The target is a tRNA-binding protein from Archaea.

Target sequence: MWDTTEDPRILLAERTCRYFENILANAKLPGRWDRRGALEALKKISSKVQEMKFSYIPPAELSRSEMAAEIQKKTARILECLGGEGWAERFLEAAKREERGRVEEHISRIRFSLNILYNLPARLALGEVSEPAYAVDIRAGRILSASAHPGRKELTLCKVSMGRALTVITNVKGVEEGATYAISLLPPRRIGGVLSEGMFLGSEDGLLKVEKGEGELLRRVEDKYLKEVRREVLTFIRGD

Starting binder sequence: MESREILNIMRKLFYNLSKLANKGKLTKEDVLELGARLRKNKDFFSKKELRRFLRAFKFYIEILEKRNDEFDEEEEEEEE

The two are predicted to dock like this:
């Protein structure tokens, strides 16, 4: 029997609920939004994640469960509480110049949290996978642009598309615009003043290019490409 | 019977409890019987494995006790 109490996908979702609660409770976002409704929906999500954790239900069955559907429903409810379609743009438009960087960071953390919770069933559908790296989305990302980082010339600032544009910073040279790479979606981190929303999968042999369609969830990735993502996921689960 | 087989038996018992809980049919007798089985087999588990089972057992005890605040809040938020 699969041990759901040790499933990294469930453990990361559990940690994400606490991460997200802190944001929703404390973030200073400009304008009006339904903070109380968002927090109440998140409490329901957290309860369902606990039910999954102690269920011992096989991951493939769990992905199709009413628990999974309820998590998605309540995640969509949080999006409604934030203002629905265009919510992020409206917060940015309302932000004063001096608070824009902070508001952008809140938005990225919210997007990460919504992604983890909404796409949990898709990751569970991968089956009995114990590899911690698959606790976050690993997806095909098309490179829209690659340029020198404005404050750290040894770094490359990439704009990446997975249906929506993301910023990903790497220390690897020669990132090919228009090519598609394996990208992990991670909690946002500010590097030299620029917010990075994920990480290229790479090894000593370079970054992993893929032939998959833009935004497609990846599986069966070779272990050598997973080492850094695994470390980041385990660090996040522990709260370090 | 091997330690791995006993682990799988215990996991299956928790799986059965989760199915009953999801249908609203979980009884105190179901959880107490699982607790007795866990106690009977405890020497087949590592300390870490036993701790995981005890946390799962505690979770189902809490469900039965129906902590009013948690259950009332879930009930109230189900489609208003």
């Amino acid at each position: 029997m699969w041990d759901t109490t040790e499933d990294p996908r469930i453990l990361l979702a559990e940690r994400t609920c606490r991460y997200f609660e802190n944001i929703l409770a404390n973030a200073k976002l400009p304008g009006r939004w339904d903070r109380r409704g968002a927090l109440e929906a998140l409490k329901k999500i957290s309860s369902k994640v606990q039910e999954m954790k102690f269920s011992y239900i096989p991951p493939a069955e769990l992905s199709r469960s009413e628990m999974a559907a309820e998590i998605q429903k309540k995640t969509a409810r949080i999006l409604e509480c934030l203002g629905g379609e265009g919510w992020a743009e409206r917060f940015l438009e309302a932000a004063k110049r001096e608070e824009r960087g902070r508001v952008e960071e809140h938005i990225s953390r919210i997007r990460f949290s919504l992604n983890i919770l909404y796409n949990l069933p898709a990751r569970l559908a991968l089956g009995e996978v114990s590899e911690p790296a698959y606790a976050v989305d690993i997806r095909a990302g098309r490179i829209l642009s690659a340029s020198a980082h404005p404050g750290r010339k040894e770094l490359t600032l990439c704009k990446v598309s997975m249906g929506r544009a993301l910023t990903v910073i790497t220390n690897v040279k020669g990132v090919e615009e228009g090519a598609t790479y394996a990208i992990s979606l991670l909690p946002p981190r500010r590097i030299g003043g620029v917010l990075s929303e994920g990480m290229f999968l790479g090894s000593e042999d370079g970054l992993l290019k893929v032939e998959k369609g833009e935004g497609e969830l990846l599986r069966r990735v070779e272990d050598k490409y997973l080492k850094e993502v695994r470390r980041e996921v385990l660090t996040f689960i522990r709260g370090d | 019977m091997e330690s791995r087989e006993i682990l799988n038996i215990m996991r299956k018992l928790f799986y059965n409890l989760s199915k009953l809980a999801n249908k609203g049919k979980l009884t105190k007798e179901d959880v107490l019987e699982l607790g007795a089985r866990l106690r009977k087999n405890k020497d087949f588990f590592s300390k870490k494995e036993l701790r995981r089972f005890l946390r799962a057992f505690k979770f189902y005890i809490e469900i039965l006790e129906k902590r009013n605040d948690e259950f009332d809040e879930e009930e109230e938020e189900e489609e208003e």

All structures here are computed, and every effect on binding is a prediction drawn from them rather than a measurement.

## Trial 1: positions 11, 15 and 18

Provided the binder mutations arginine 11 to phenylalanine, tyrosine 15 to tryptophan and serine 18 to tyrosine are present, its predicted hold on the target loosens sharply. In the starting design, which remains the baseline, Arg11 forms a salt bridge with target Asp3, Tyr15 lies against target Met1, Tyr56, Ile57 and Pro58, and Ser18 hydrogen-bonds to the backbone of target Ser55. The variant cannot be placed reliably, so lost polar bonds and crowding are only possible causes.

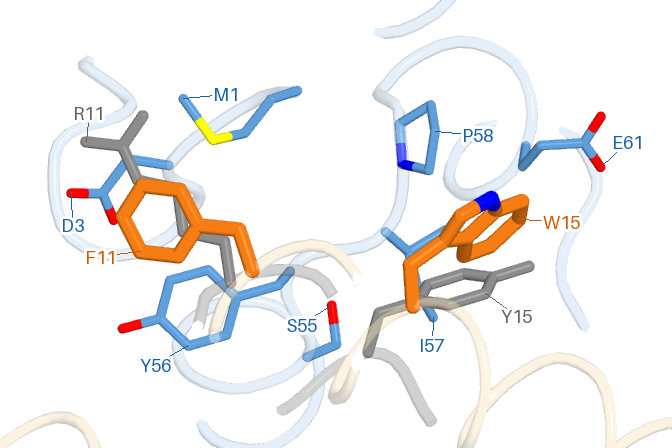
Binder tyrosine 15 to tryptophan and arginine 11 to phenylalanine, with old side chains gray, new ones orange, and target residues including Met1, Asp3 and Tyr56 blue. Dashes in these pictures mark polar contacts in a single prediction; only those that persist from model to model count as bonds in the text.

## Trial 2: positions 8, 14 and 56

With asparagine 8 to glutamate, phenylalanine 14 to isoleucine and alanine 56 to serine, the direction of predicted binding is steeply downward. In the baseline, binder Asn8 hydrogen-bonds to the backbone of target Met1, while Phe14 and Ala56 meet target Tyr56 and Phe54, respectively. No trustworthy complex emerges, and the loss cannot be assigned to one mutation.

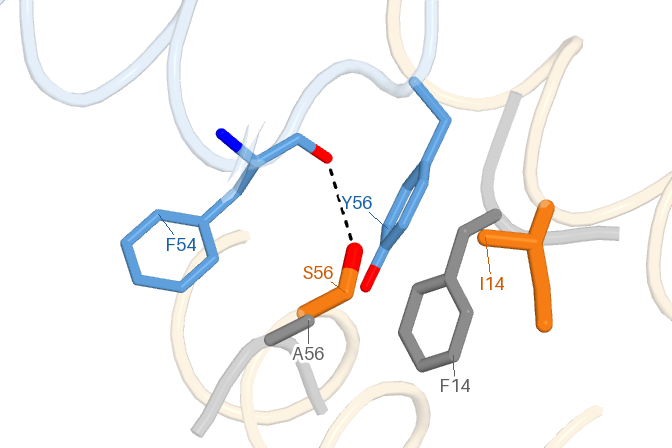
Binder alanine 56 to serine and phenylalanine 14 to isoleucine, with target Phe54 and Tyr56.

## Trial 3: positions 18 and 73

Relative to the baseline, serine 18 to threonine with glutamate 73 to lysine greatly weakens the modelled association. Binder Glu73 is a loop residue without a lasting target contact, so suspicion falls on position 18. Threonine's extra methyl group may disturb the close approach to target Ser55, though the variant's placement is too uncertain to confirm this.

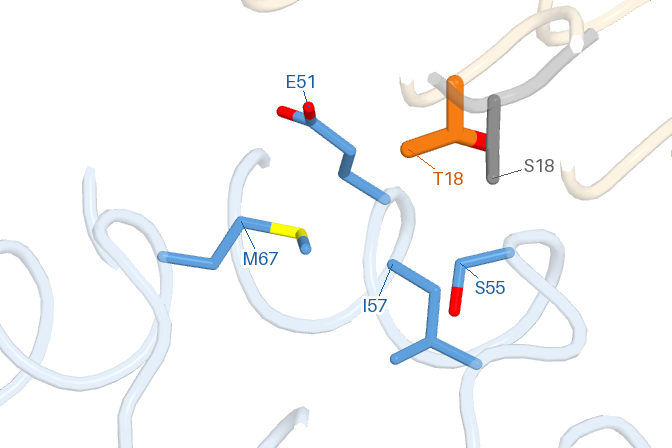
Binder serine 18 to threonine, with target Glu51, Ser55, Ile57 and Met67.

## Trial 4: position 77

Glutamate 77 to leucine is roughly neutral for predicted binding. Neither side chain engages the target consistently from this binder loop, which plausibly explains why removing the charge matters little. The mutation is not kept.

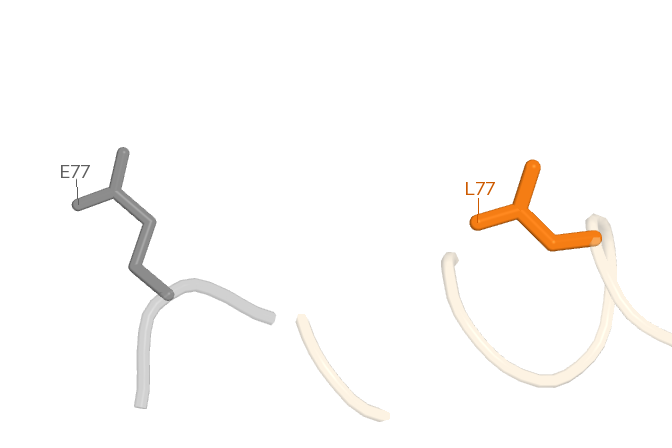
Binder glutamate 77 to leucine, with the old binder laid onto the new pose and no target residue near enough to draw.

## Trial 5: positions 8 and 11

Swapping asparagine 8 to glutamine and arginine 11 to lysine is expected to leave a weaker binder. Gln8 preserves the hydrogen bond to the backbone of target Met1. Lys11 still touches target Met1, Asp3 and Tyr56, but loses arginine's backbone hydrogen bond and salt bridge. This suggests that the site needs the reach and hydrogen-bonding geometry of the guanidinium group, beyond its positive charge.

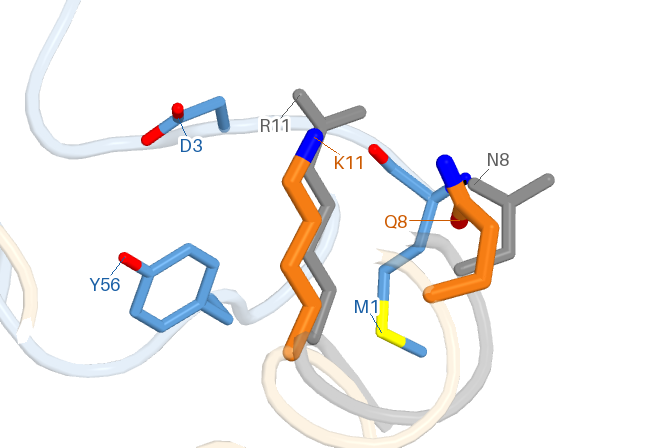
Binder arginine 11 to lysine and asparagine 8 to glutamine, with target Met1, Asp3 and Tyr56.

## Trial 6: positions 11 and 74

Computationally, the binder carrying arginine 11 to glutamate and glutamate 74 to asparagine binds far less favorably than the baseline. Loop residue Glu74 has no stable target contact to lose, whereas Glu11 would put a negative charge beside target Asp3. Repulsion is a reasonable inference, although no dependable bound structure is available.

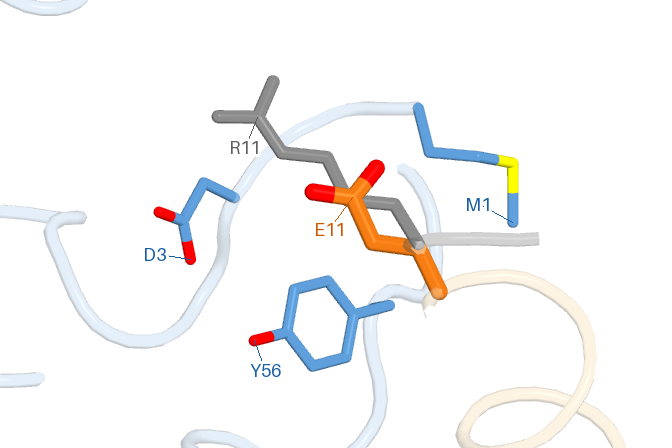
Binder arginine 11 to glutamate, with target Met1, Asp3 and Tyr56.

## Trial 7: positions 52 and 56

With arginine 52 to histidine and alanine 56 to glutamate present, the binder's hold is predicted to loosen greatly. Its position on the target becomes uncertain. Histidine, shorter and mostly neutral, is unlikely to preserve the salt bridge from Arg52 to target Glu6, and glutamate may fit poorly where alanine meets the ring of target Phe54.

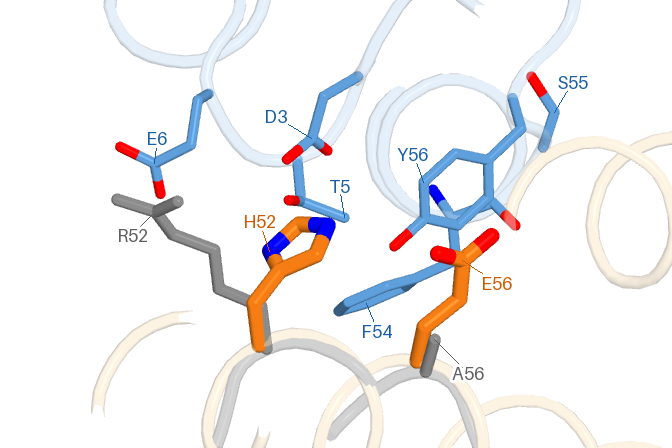
Binder arginine 52 to histidine and alanine 56 to glutamate, laid onto the earlier pose, with target residues including Glu6, Phe54 and Tyr56.

## Trial 8: position 22

For asparagine 22 to glutamine, predicted binding moves upward. In the binder's first helix, Asn22 only grazes target Glu51, Ile57 and Met67, and Gln22 just brushes the latter two. The longer amide may sit more comfortably at this edge, but such faint contacts do not explain the gain. The variant becomes the baseline.

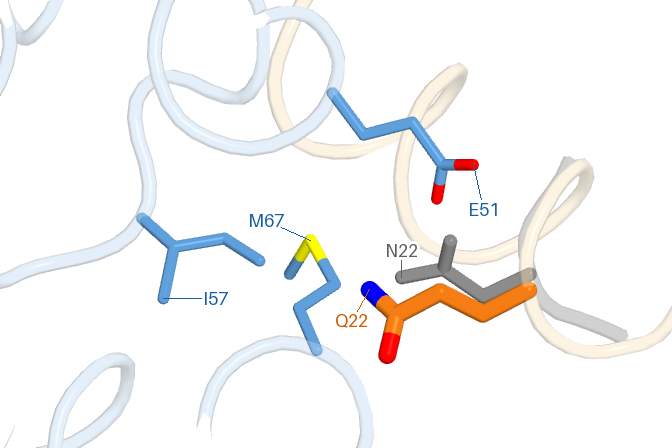
Binder asparagine 22 to glutamine, with target Glu51, Ile57 and Met67.

## Trial 9: positions 55, 56 and 59

Relative to the baseline, arginine 55 to aspartate, alanine 56 to serine and phenylalanine 59 to tryptophan strengthen the predicted association. All lie in the binder's third helix. Asp55 stays against target Phe54, and Trp59 meets target Gln50, Glu51 and Phe54 as its predecessor does. Ser56 trades alanine's contact with target Phe54 for packing and a hydrogen bond with target Tyr56.

That bond may help, as may removing a positive charge that lies near target Lys53 in the starting design. No mutation is isolated, however, and Ser56 also appears in the unfavorable trial 2. All three enter the baseline.

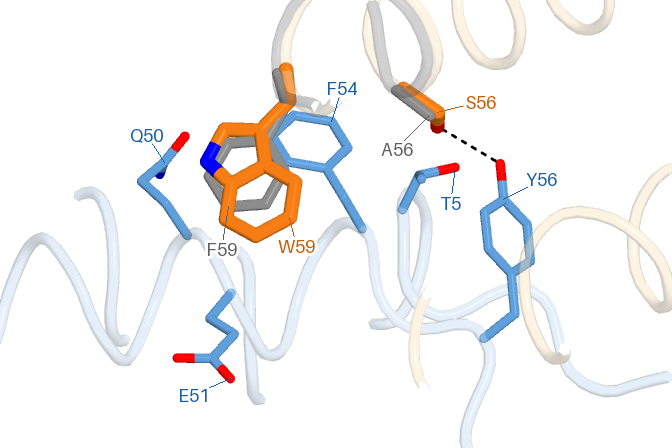
Binder phenylalanine 59 to tryptophan and alanine 56 to serine, with target residues including Gln50, Phe54 and Tyr56.

## Trial 10: positions 10, 14 and 52

Combining methionine 10 to leucine, phenylalanine 14 to methionine and arginine 52 to asparagine is strongly unfavorable for predicted binding. Position 10 has no persistent target contact either way, and Met14 still meets target Tyr56. Asn52 hydrogen-bonds to target Thr5 and Glu6, while binder Lys48 takes over the salt bridge. Elsewhere, binder Ser56 loses its bond to target Tyr56 and binder Tyr60 its packing against target Phe54, suggesting that the new polar contacts cannot offset a poorer fit around these rings.

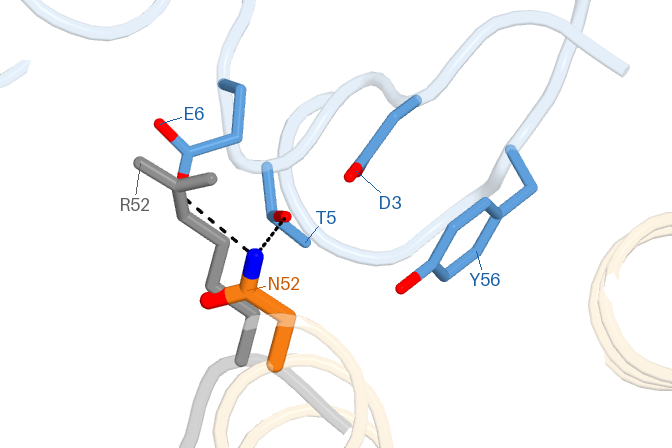
Binder arginine 52 to asparagine, with target Asp3, Thr5, Glu6 and Tyr56.

## Trial 11: positions 14, 22 and 55

Swapping phenylalanine 14 to methionine, glutamine 22 to arginine and aspartate 55 to glutamate is predicted to leave a much weaker binder. Met14 keeps contact with target Tyr56, Arg22 remains peripheral, and Glu55 gains a salt bridge to target Lys53. However, binder Asn8 and Arg11 lose their bonds to the backbone of target Met1, and binder Lys19 its salt bridge to target Glu61. Poorer anchoring of the first helix may outweigh the new ion pair.

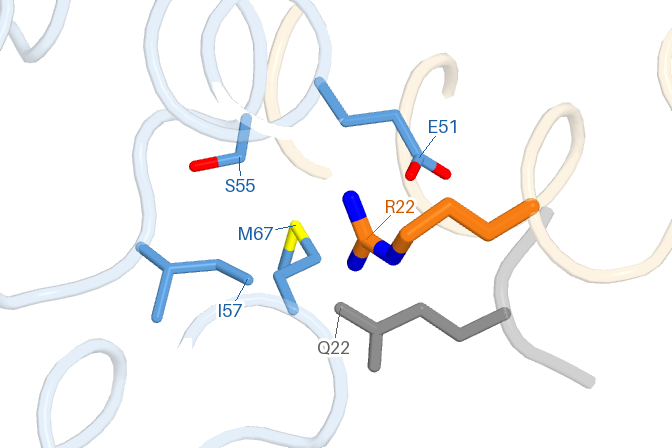
Binder glutamine 22 to arginine, with target Glu51, Ser55, Ile57 and Met67.

## Trial 12: position 14

Computationally, the binder carrying phenylalanine 14 to tryptophan binds much less favorably than the baseline. Both rings rest against target Tyr56, so the contacts alone do not explain the drop. This lone mutation shows that position 14 is sensitive, perhaps because the space suits phenylalanine's shape better than a bulkier indole.

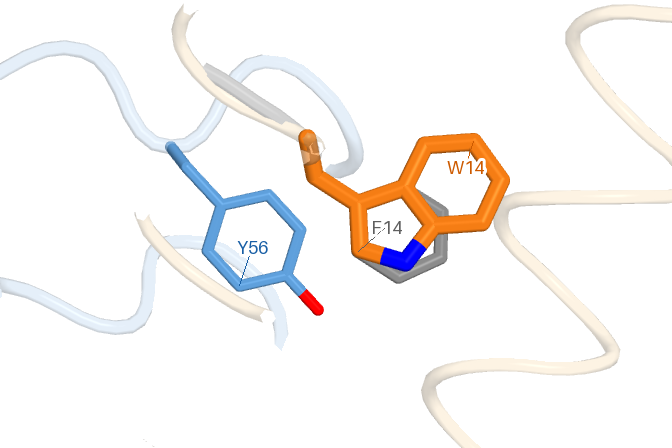
Binder phenylalanine 14 to tryptophan, with target Tyr56.

## Trial 13: positions 11 and 14

Provided arginine 11 to serine and phenylalanine 14 to serine are present, the binder's modelled hold loosens sharply. Both original side chains touch target Tyr56, and Arg11 also pairs with target Asp3. The variant has no convincing bound arrangement, but serine is probably too small to fill either role.

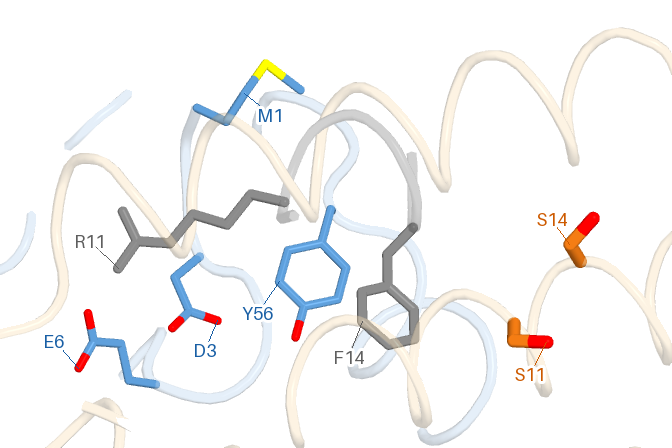
Binder arginine 11 to serine and phenylalanine 14 to serine, laid onto the earlier pose, with target Met1, Asp3, Glu6 and Tyr56.

## Trial 14: positions 8, 52 and 56

With asparagine 8 to threonine, arginine 52 to glutamate and serine 56 to aspartate, expected binding heads steeply downward. The original residues bond to target Met1, Glu6 and Tyr56, respectively, and the new contacts cannot be established. Glu52 would face the like charge of target Glu6, and Asp56 would bring a carboxylate against an aromatic surface, so either could contribute.

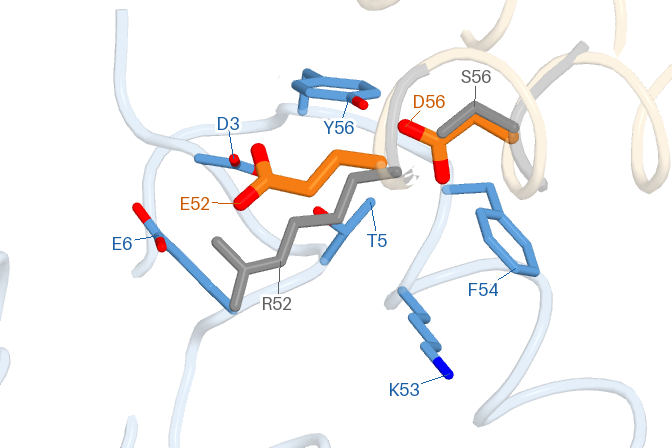
Binder arginine 52 to glutamate and serine 56 to aspartate, laid onto the earlier pose, with target residues including Glu6, Phe54 and Tyr56.

## Trial 15: positions 14 and 15

Relative to the baseline, phenylalanine 14 to threonine and tyrosine 15 to asparagine greatly weaken the computed association. Small polar side chains replace rings that lie against target Tyr56 and its surroundings. Lost nonpolar packing is a likely cause, though the resulting complex is too uncertain to inspect.

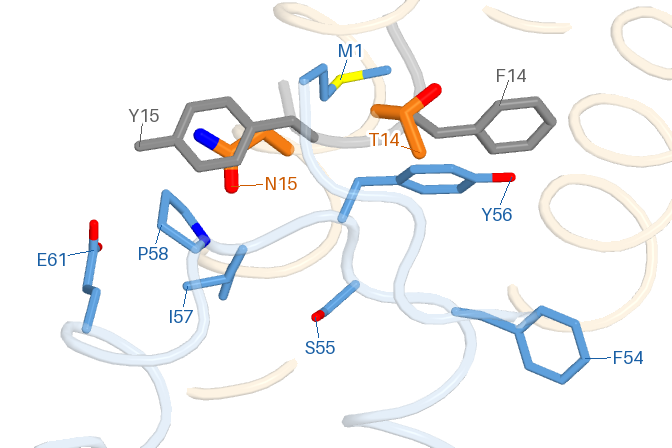
Binder tyrosine 15 to asparagine and phenylalanine 14 to threonine, with target residues including Met1, Tyr56 and Ile57.

## Trial 16: positions 59 and 70

Tryptophan 59 to tyrosine together with glutamate 70 to serine is favorable for predicted binding. Binder Tyr59 keeps contact with target Gln50 and Phe54 but no longer with Glu51, while loop position 70 has no regular target partner before or after. The smaller ring may fit better, but the effects are not separated. Both mutations enter the baseline.

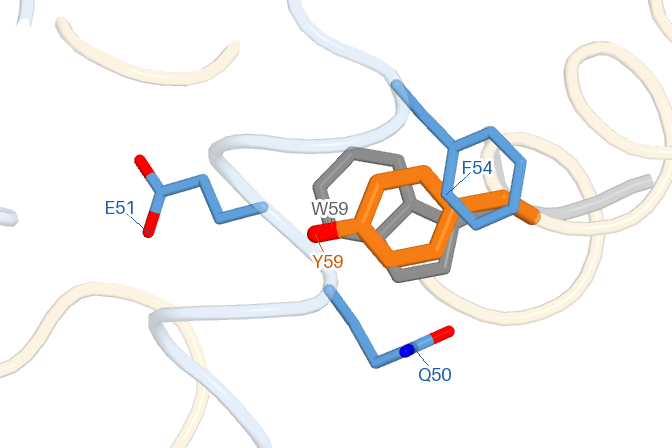
Binder tryptophan 59 to tyrosine, with target Gln50, Glu51 and Phe54.

## Trial 17: positions 11 and 52

Swapping arginine 11 to phenylalanine and arginine 52 to asparagine is expected to leave a weaker binder. Phe11 touches the same target residues but cannot form arginine's polar bonds. Asn52 hydrogen-bonds to target Glu6, whose salt bridge passes to binder Lys48. Binder Asn8 also loses its bond to target Met1, and binder Phe53 its contact with target Tyr56. As in trial 5, packing alone seems insufficient at position 11.

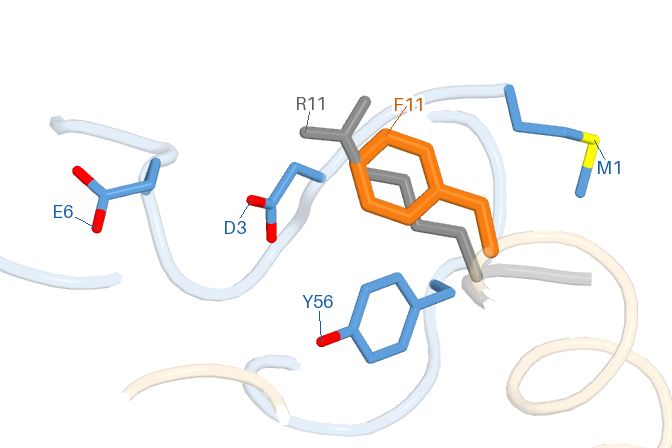
Binder arginine 11 to phenylalanine, with target Met1, Asp3, Glu6 and Tyr56.

## Final design and target preferences

The best design comes from trial 16 and is predicted to bind far better than the start. It carries asparagine 22 to glutamine, arginine 55 to aspartate, alanine 56 to serine, phenylalanine 59 to tyrosine and glutamate 70 to serine.

Final binder sequence: MESREILNIMRKLFYNLSKLAQKGKLTKEDVLELGARLRKNKDFFSKKELRRFLDSFKYYIEILEKRNDSFDEEEEEEEE

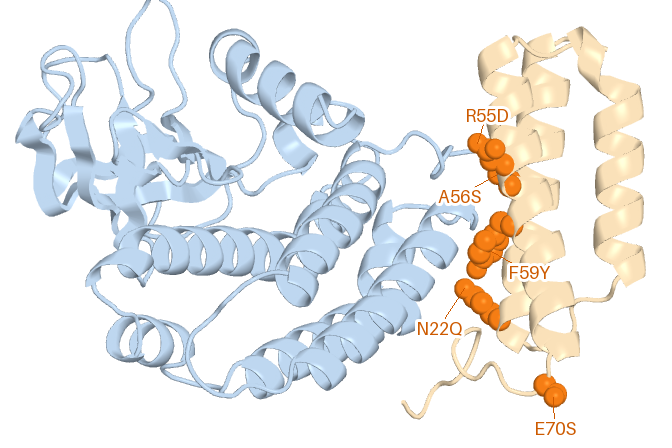
The final complex, with the target pale blue, the binder pale orange, and side chains that differ from the start as orange spheres.

The predictions favor a binder that surrounds target Phe54 and Tyr56 with well-fitting rings and meets nearby acids with positive charges. On the binder's first helix, that means Phe14 and Tyr15 against target Tyr56, Arg11 paired with target Asp3, and Lys19 with target Glu61. Binder Asn8, Arg11 and Ser18 hydrogen-bond to the target backbone, and glutamine is preferred over asparagine at position 22.

On the third helix, the favored design pairs Arg52 with target Glu6, sets Phe53 and a small Ser56 against target Tyr56, and places Asp55, Tyr59 and Tyr60 around target Phe54. Support for the choices at 55, 56 and 59 comes only from combined mutations.

The predictions argue directly against tryptophan at binder position 14. Less directly, since other mutations accompany them, they discourage replacing Arg11 or Arg52, removing the rings at 14 and 15, enlarging Ser18, or putting an acid at 56.